# Designing a minibinder against an HD domain-containing protein

The target was an HD domain-containing protein from Bacillaceae.

Target sequence: MSVIQKAISFAAKAHKNQYRKSTDIPYITHPFAVGMLLQEAKCTDAVVAAGILHDTIEDTSTTFEELTEHFGVQIANLVRVASEHDKSLPWSQRKQHTIDMLKDAN

Starting binder: GLSKAAKELHLKQVKFLDKMKDEELAFLKEIEKKIDEDKDLSEEEKKIKKQEVKDFEELLKKGVKKFKNGKIKESDLAKLIIAIADDKSDFQ

This is the structural model for those sequences.
């Protein structure tokens, strides 16, 4: 099973019973769509897998150590770097966090 | 110097990012409309939120420009794509 397939399965289990805000749409649809975009952008399989996993540490009981065990330290580090700062914050503060992440791309 | 294959990959990635950027800019225009129509926001709150939208627009343009100029790594490309995707997810 490819690393991308493993990431999808892992994220689907981790995000079980989570839904997109104010809907009955399973949350997994978001990280899956992220993976599709990264694959279309011709990113490596490791980066695509990390994108699919990018919310698991912040939004589930998943730990960095668990990701390292399942996917190796390279992917686990990519997930940690890509994780949002705090999803409980108001939209405006999360927007500022996104802006800060793009500035750090320098 | 990039190889011919690496240059072709880079151009495809730039083209993809430009499309994502243009679609996100159109989406952000709809967000500005929703901000203006929000009866629970004061005029000062609307001004602050619209400035956040403008700041994000500028960061997107700068990020795509930096990638086009070869100044951004693949991991930074991924962060840009995730930032765009997360923004849309917040409003769906």
């Amino acid at each position: 099973m490819s690393v991308i397939q493993k990431a999808i399965s892992f994220a689907a289990k981790a995000h079980k019973n989570q839904y997109r805000k104010s809907t009955d749409i399973p949350y997994i649809t978001h990280p899956f769509a992220v993976g599709m975009l990264l694959q279309e952008a011709k990113c490596t399989d490791a980066v695509v897998a990390a994108g699919i996993l990018h919310d698991t540490i912040e939004d589930t009981s998943t730990t960095f150590e668990e990701l390292t065990e399942h996917f190796g330290v390279q992917i686990a580090n990519l997930v940690r770097v890509a994780s949002e700062h705090d999803k409980s914050l108001p939209w405006s503060q999360r927007k500022q966090h996104t802006i800060d992440m793009l500035k750090d791309a320098n | 110097g990039l190889s011919k294959a690496a240059k072709e990959l880079h151009l495809k990635q730039v083209k993809f990012l430009d499309k994502m950027k243009d679609e996100e800019l159109a989406f952000l225009k709809e967000i500005e409309k929703k901000i203006d129509e929000d009866k629970d926001l004061s005029e000062e709150e609307k001004k602050i939120k619209k400035q956040e939208v403008k700041d994000f627009e500028e960061l997107l343009k700068k990020g795509v420009k930096k990638f086009k100029n070869g100044k951004i790594k693949e991991s930074d490309l991924a962060k840009l794509i995730i930032a765009i995707a997360d923004d849309k997810s917040d409003f769906q």

All structures and outcomes were computed rather than measured, with effects on binding judged by how each predicted interface scored.

## Helix 3 and its neighbours

The first mutant was Leu77His + Ala83Lys + Asp86Glu + Asp90Glu, all in binder helix 3. Leu77 had touched target Cys43, Ala83 had grazed target Thr98, Asp86 had hydrogen-bonded to target His30 and His54, and Asp90 had met target Trp91 and Arg94. Predicted binding was greatly reduced, so the starting design remained the reference, the best so far on which each mutant was built. No reliable binding mode emerged to show which substitution was responsible.

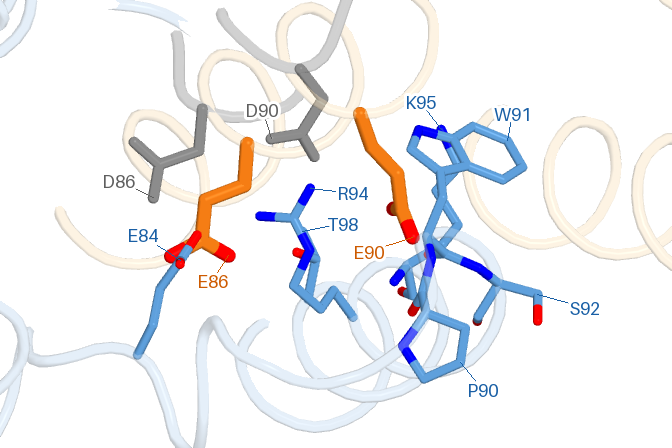
Asp86Glu and Asp90Glu overlaid on the reference near target Trp91, Arg94 and Lys95, with old side chains gray, new ones orange and target residues blue. In every panel, a dashed line is a polar contact in that particular model; some don't hold up in repeat predictions, and the text doesn't count them.

In Phe16Asn + Phe56Trp, the helix 1 ring of Phe16 had covered target Leu37, Glu40 and Ala41, while Phe56 in helix 2 had skimmed target Lys95, Thr98 and Ile99. The mutant scored below the reference. Trp56 reached target Trp91 and Lys95, and Asn16 bonded to the target's Glu40 backbone but left Leu37, probably sacrificing useful hydrophobic burial.

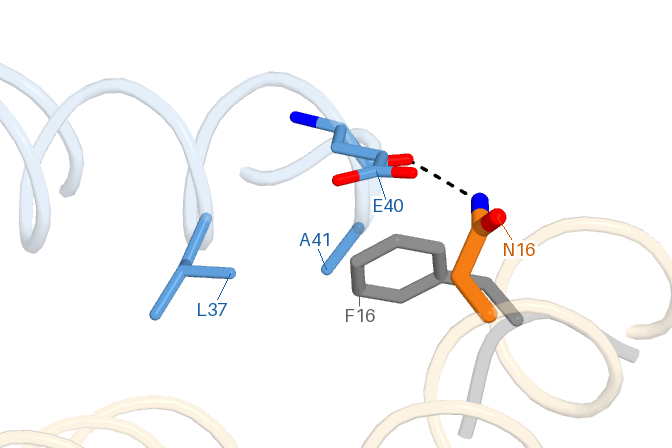
Phe16Asn beside target Leu37, Glu40 and Ala41.

Lys19Arg + Asp87Ser changed a helix 1 lysine with no consistent partner and a helix 3 aspartate salt-bridged to target Lys95. Predicted binding improved, and this became the reference. Arg19 formed a salt bridge with target Glu40, while Ser87 and Phe56 settled against target Trp91. Either gain may have outweighed the lost ion pair.

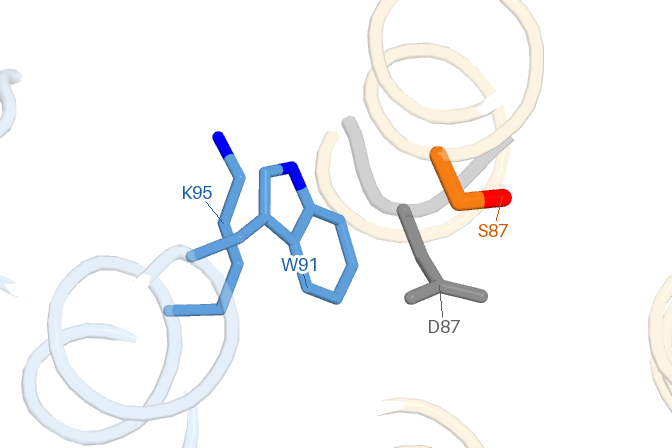
Asp87Ser with target Trp91 and Lys95.

Next came Phe16Leu + Leu59Val + Ala85Val + Asp86Gln. On the target, Phe16 had contacted Glu40 and Ala41, Leu59 had touched Gln96 and Ile99, Ala85 had grazed Val34, and Asp86 had engaged His30 and Lys95. The result fell far below the reference. Val85 added packing and Gln86 bonded to target His54, but the Lys95 salt bridge disappeared. That loss or the smaller side chains at 16 and 59 could have been responsible.

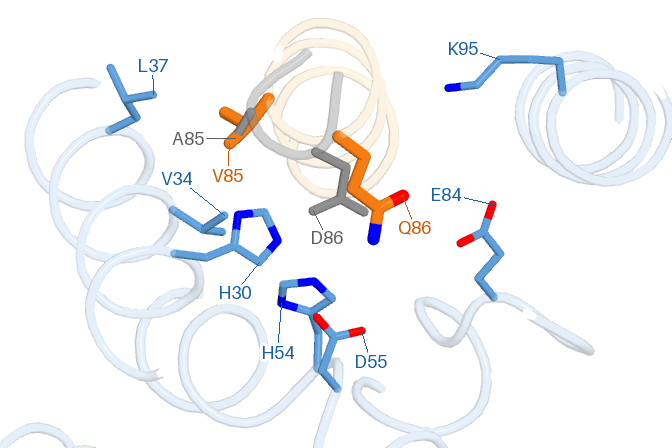
Asp86Gln and Ala85Val near target His30, Val34 and His54.

Asp86Thr + Ser89Trp replaced the same aspartate, which also lay near the target's acidic Asp55 and Glu84, and a serine hydrogen-bonded to target Arg20. Predicted binding was essentially unchanged, and the reference stayed. Thr86 made only glancing contacts, whereas Trp89 spread over target Arg20, Tyr27 and His30, perhaps compensating.

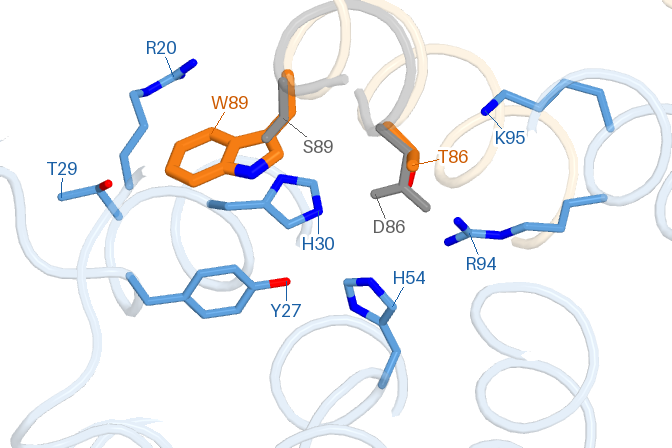
Asp86Thr and Ser89Trp near target Arg20, Tyr27 and His30.

Gly63Thr + Lys66Glu + Ile72Val + Asp86Tyr altered two helix 2 residues at the fringe of target Leu102, a loop isoleucine against target Leu102 and Ala105, and the aspartate bonded to target His30. Predicted binding dropped sharply. Tyr86 bonded to target Tyr27 and Asp55, but the binder shifted, pulling Met20 off target Leu37 and Leu59 off target Ile99. The bulky tyrosine may have displaced it.

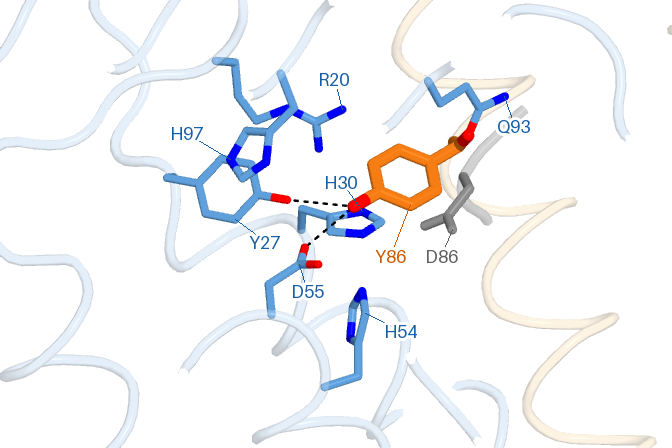
Asp86Tyr among target Tyr27, His30 and Asp55.

With Ile72Val + Lys79Glu + Asp90Met, that loop isoleucine changed alongside Lys79, which had lain on target Thr98 and Met101, and Asp90, which had bonded to target Trp91. This scored far below the reference. The binder could not be placed with confidence, leaving the cause unresolved.

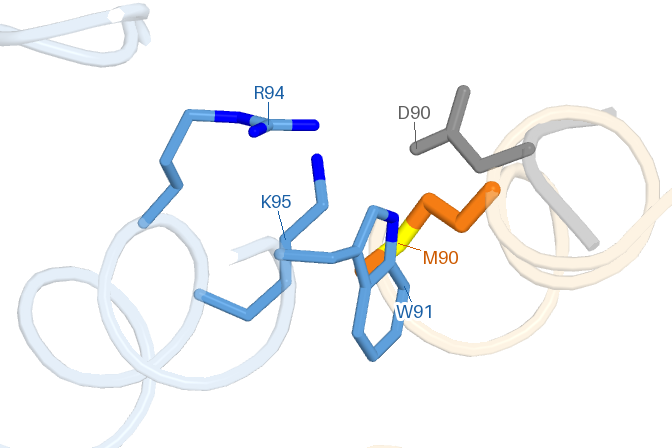
Asp90Met overlaid on the reference near target Trp91, Arg94 and Lys95.

## Around target Leu102 and Arg20

Asp55Glu + Leu59Phe + Asp76Gln + Ser89Asp spanned helices 2 and 3. Binder Asp55 had brushed target Ser92, Leu59 had touched target Gln96 and Ile99, Asp76 had met target Leu102, and Ser89 had bonded to target Arg20. The mutant scored above the reference and replaced it. Phe59 covered target Thr98, Ile99 and Leu102, Gln76 bonded to the target's Met101 backbone, and Asp89 formed a salt bridge with Arg20, while Glu55 stayed peripheral. A ring on a hydrophobic patch and an acid facing arginine both plausibly helped, though neither was isolated.

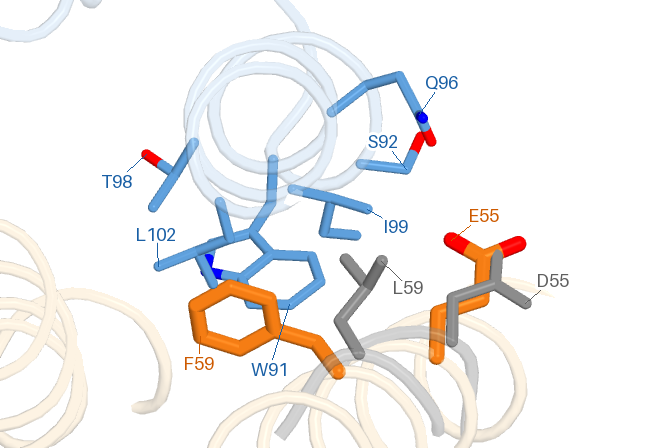
Leu59Phe and Asp55Glu near target Ser92, Ile99 and Leu102.

In Lys73Tyr + Lys79Leu + Asp89Trp + Gln92Glu, Lys73 had contacted target Ala105 and Asn106, and Lys79 had stretched across target Val81, Ala82, Thr98 and Met101. Asp89 had paired with target Arg20, and Gln92 had grazed target Lys21. The mutant scored about level and was not kept. Leu79 retained only target Val81 and Ala82, but Trp89 again covered target Arg20, Tyr27 and His30, possibly balancing the losses.

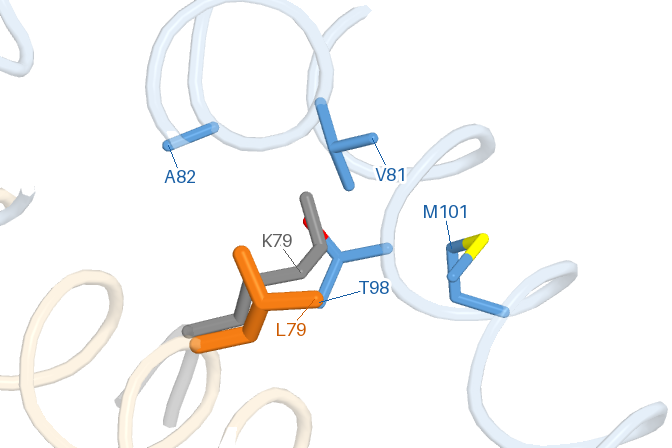
Lys79Leu with target Val81, Ala82, Thr98 and Met101.

Glu74Asp + Gln76Phe + Ile82Val involved residues that had, respectively, bonded to target Thr44, bonded to target Met101 and leaned on target His54. Predicted binding hardly moved, and the reference stood. Asp74 lost its contacts, but Phe76 still touched target Leu102 and Val82 still reached target His54. New contacts, from Lys66 to target Leu102 and Ala78 to target Leu38, may have made up the difference.

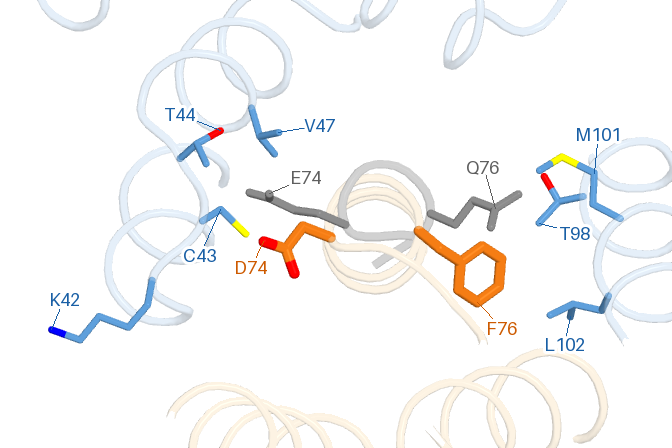
Glu74Asp and Gln76Phe near target Thr44, Met101 and Leu102.

## The surface from target Leu37 to His54

Gly63Tyr + Ile82Tyr put rings in place of a glycine near target Leu102 and the isoleucine on target His54. Predicted binding was reduced. Tyr63 bonded to the target backbone at Leu102 and Lys103, and Tyr82 added target Val34, Gly51 and Ala82, yet Glu74 lost a hydrogen bond to target Thr44. The extra bulk may have disturbed the seating of helix 3.

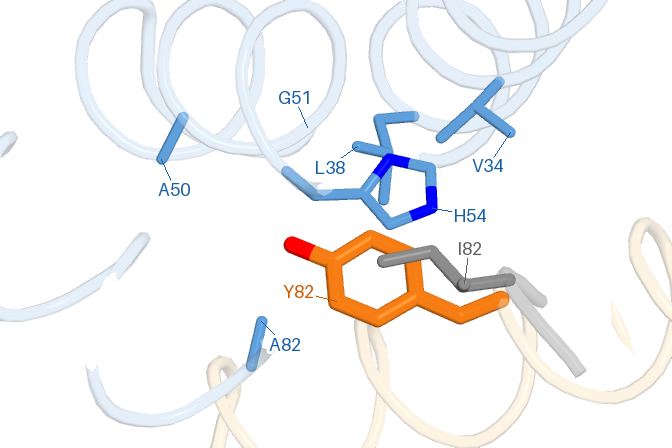
Ile82Tyr among target Val34, Gly51, His54 and Ala82.

Phe16His + Phe59Thr + Leu80Gln + Phe91Leu exchanged phenylalanines resting on target Ala41, Ile99 and Trp91, respectively, plus a leucine without a regular partner. It scored far below the reference. No dependable complex was predicted, perhaps because so much hydrophobic surface went at once.

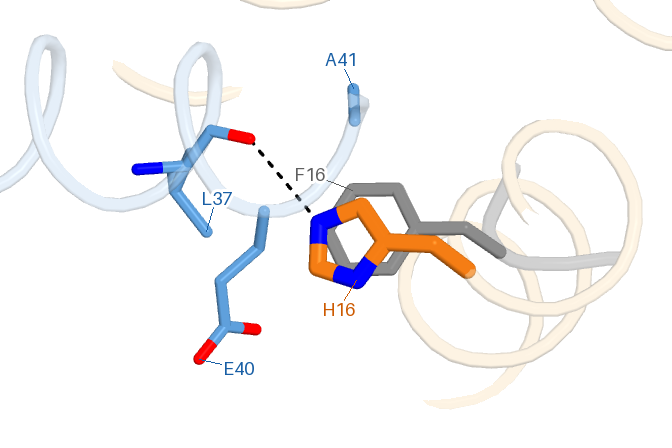
Phe16His near target Leu37, Glu40 and Ala41.

For Phe16Arg + Glu55Tyr + Ala83Asp + Phe91Trp, Phe16 had lain on target Glu40 and Ala41, Glu55 near and Phe91 against target Trp91, and Ala83 beside target Lys95. Predicted binding was strongly reduced. Binder Trp91 kept the old contact and Asp83 gained a salt bridge to Lys95, but Asp83 also approached target Glu84, and Arg16 target Lys42. Repulsion between these like charges was a plausible cost.

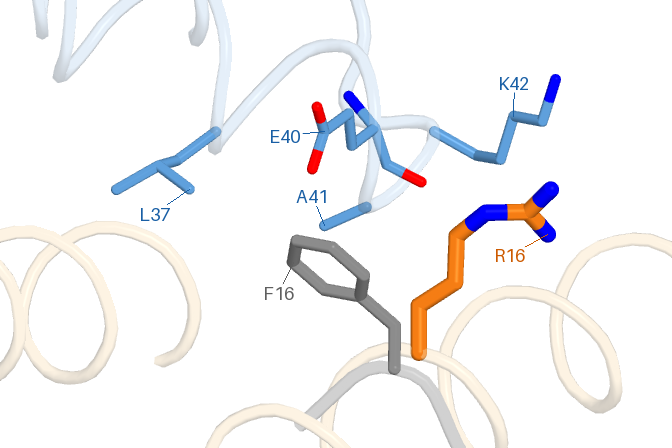
Phe16Arg beside target Glu40, Ala41 and Lys42.

Phe16Ile + Met20Leu + Lys79Glu + Leu80Asp changed that same helix 1 ring, the methionine on target Leu37, the lysine bonded to the target's Val81 backbone, and the unengaged Leu80. The mutant landed far below the reference. The binder moved, Glu79 turned to target His85, Leu20 scarcely reached target Leu37, and Phe59 left target Thr98 and Leu102, suggesting that packing had loosened across the interface.

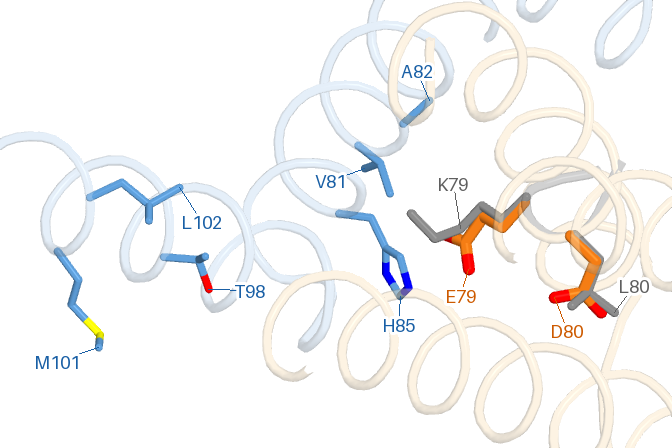
Lys79Glu and Leu80Asp near target Val81, His85 and Met101.

In Lys66Arg + Leu77Met + Leu80Ser + Ile81Phe, only Ile81 had been firmly engaged, against target Leu37 and Leu38; Lys66 had skimmed target Leu102, and Leu77 target Cys43. Predicted binding fell steeply. With no trustworthy placement of the binder, crowding by Phe81 remained only a guess.

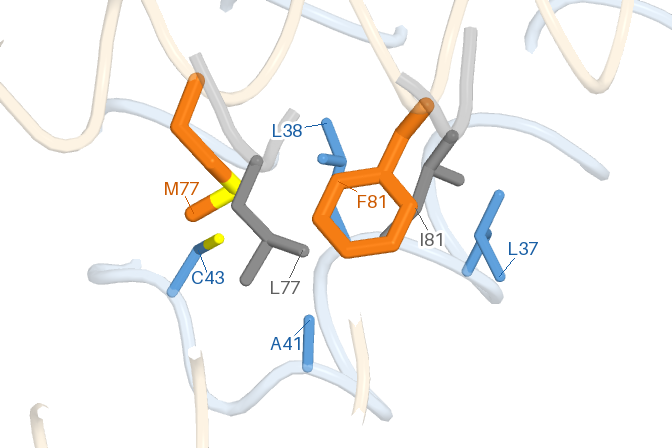
Ile81Phe and Leu77Met near target Leu37, Leu38 and Cys43.

## The middle of helix 3 and the preceding loop

Lys66Met + Lys73Arg + Ile82Gly + Ala83Leu replaced residues lying, in order, near target Leu102, on Asn106, on His54 and near Lys95. It scored far below the reference. Met66 and Leu83 gained packing, but Arg73 disengaged and Gly82 lost target His54. Glycine probably left a cavity and may have destabilized the helix.

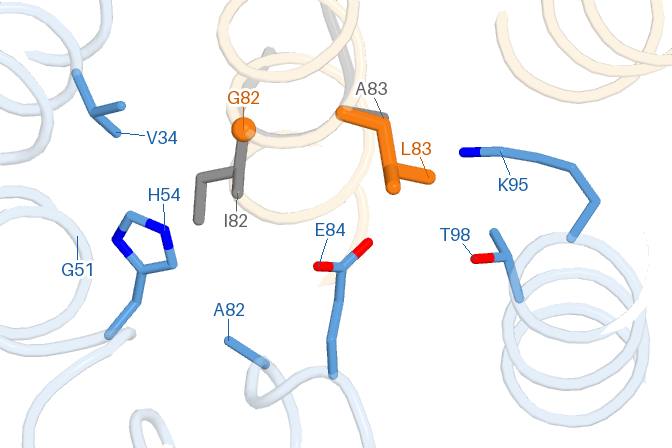
Ile82Gly and Ala83Leu near target Val34, His54 and Lys95.

Leu9Trp + Gln13Leu + Glu74Gln + Lys79Arg affected Leu9, on target Lys42, and three residues hydrogen-bonded to the target backbone at Ala41, Thr44 and Val81, respectively. Predicted binding was much reduced. Trp9 kept its contact, but Leu13 lost its bond, Gln74 left target Val47, and Arg79 left target Val81 and Ala82. Since losses at 74 and 79 had been tolerated before, the helix 1 substitutions or the combination may have mattered more.

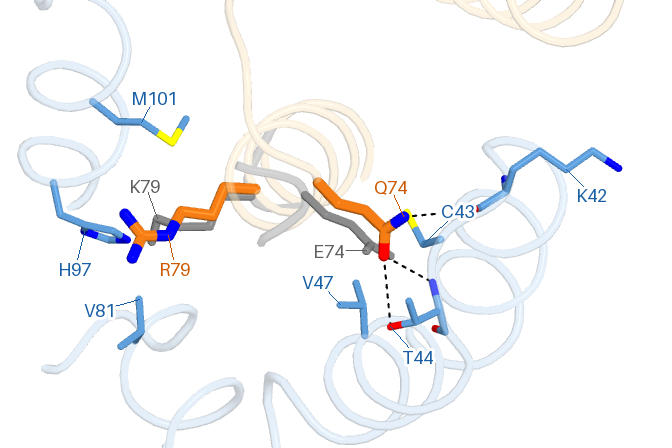
Lys79Arg and Glu74Gln near target Thr44, Val81 and Met101.

In Phe16Ile + Gln76Asp + Ile82Phe + Asp86Met, the original residues had engaged target Ala41, Met101, His54 and His30, respectively. The mutant came out far below the reference. Phe82 reached target Val34 and Gly51, but the binder shifted, the hydrogen bonds from 76 and 86 vanished, and Phe91 left target Trp91. The larger residues at 82 and 86 may not have fitted the original orientation.

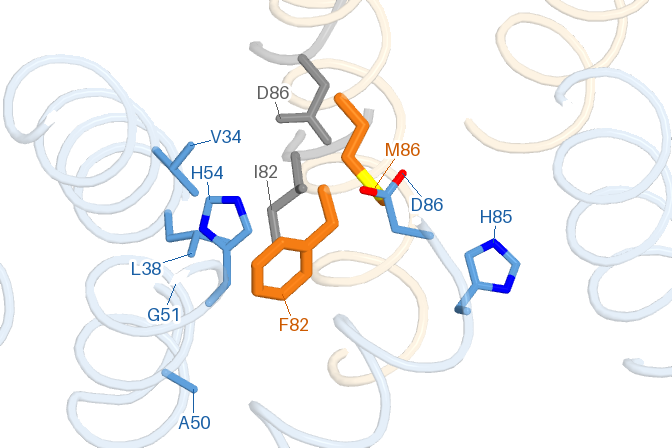
Ile82Phe and Asp86Met near target Val34, His54 and Asp86.

Lys65Glu + Ile72Met + Ala83Ser changed a helix 2 lysine without a target partner, the loop isoleucine on target Leu102, and the alanine grazing target Lys95. Predicted binding improved, and all three were kept. None of the new side chains made firm contact, so the contacts did not directly explain the gain. Subtle repositioning was possible, as Gln13 now touched target Lys42 and Lys79 bonded to the target's Ala82 backbone.

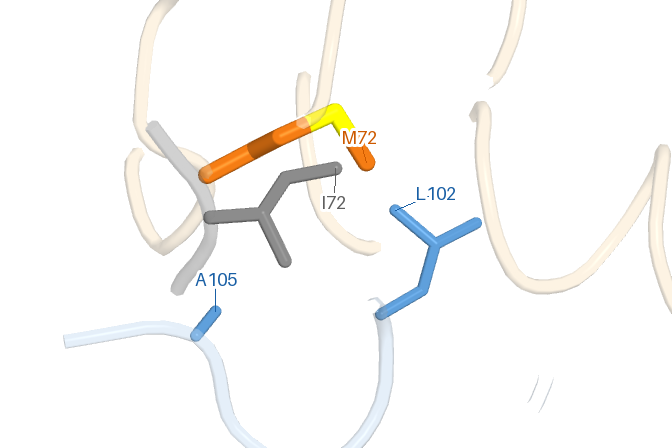
Ile72Met beside target Leu102 and Ala105.

## The whole interface

That last mutant was the best design overall, scoring far above the start with a confidently predicted interface. It carried Lys19Arg + Asp55Glu + Leu59Phe + Lys65Glu + Ile72Met + Asp76Gln + Ala83Ser + Asp87Ser + Ser89Asp.

Final binder: GLSKAAKELHLKQVKFLDRMKDEELAFLKEIEKKIDEDKDLSEEEKKIKKQEVKEFEEFLKKGVEKFKNGKMKESQLAKLIISIADSKDDFQ

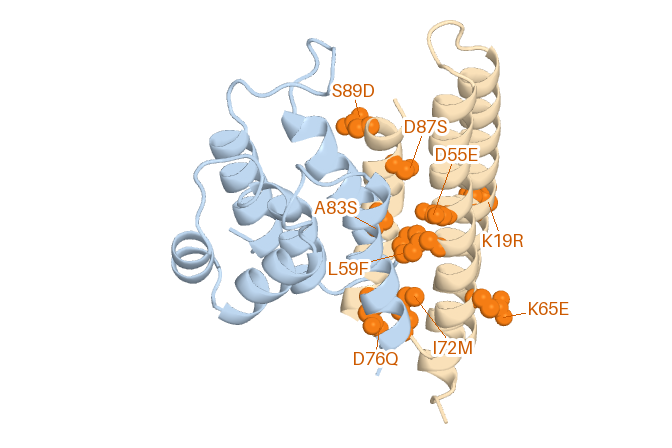
The final complex, with the target pale blue, the binder pale orange and side chains differing from the start as orange spheres.

The predictions favored hydrophobic cover in three places: binder Phe16, Met20 and Ile81 around target Leu37, Phe59 on target Thr98, Ile99 and Leu102, and Phe56 and Phe91 on target Trp91. Along helix 3, they favored a medium, branched residue at 82 against target His54, Gln76 and Lys79 bonding to the target backbone, and a short polar residue at 86, where aspartate reached target His30 and His54. Facing target Arg20, position 89 suited aspartate and tolerated tryptophan. Glu74 bonded to target Thr44 but appeared replaceable.

Because substitutions always came in groups, the things to avoid were patterns rather than isolated effects. Predicted binding was reduced in every mutant that replaced Phe16, shrank residue 59, put an acid at 79, put glycine or an aromatic ring at 82, or lengthened the side chain at 86.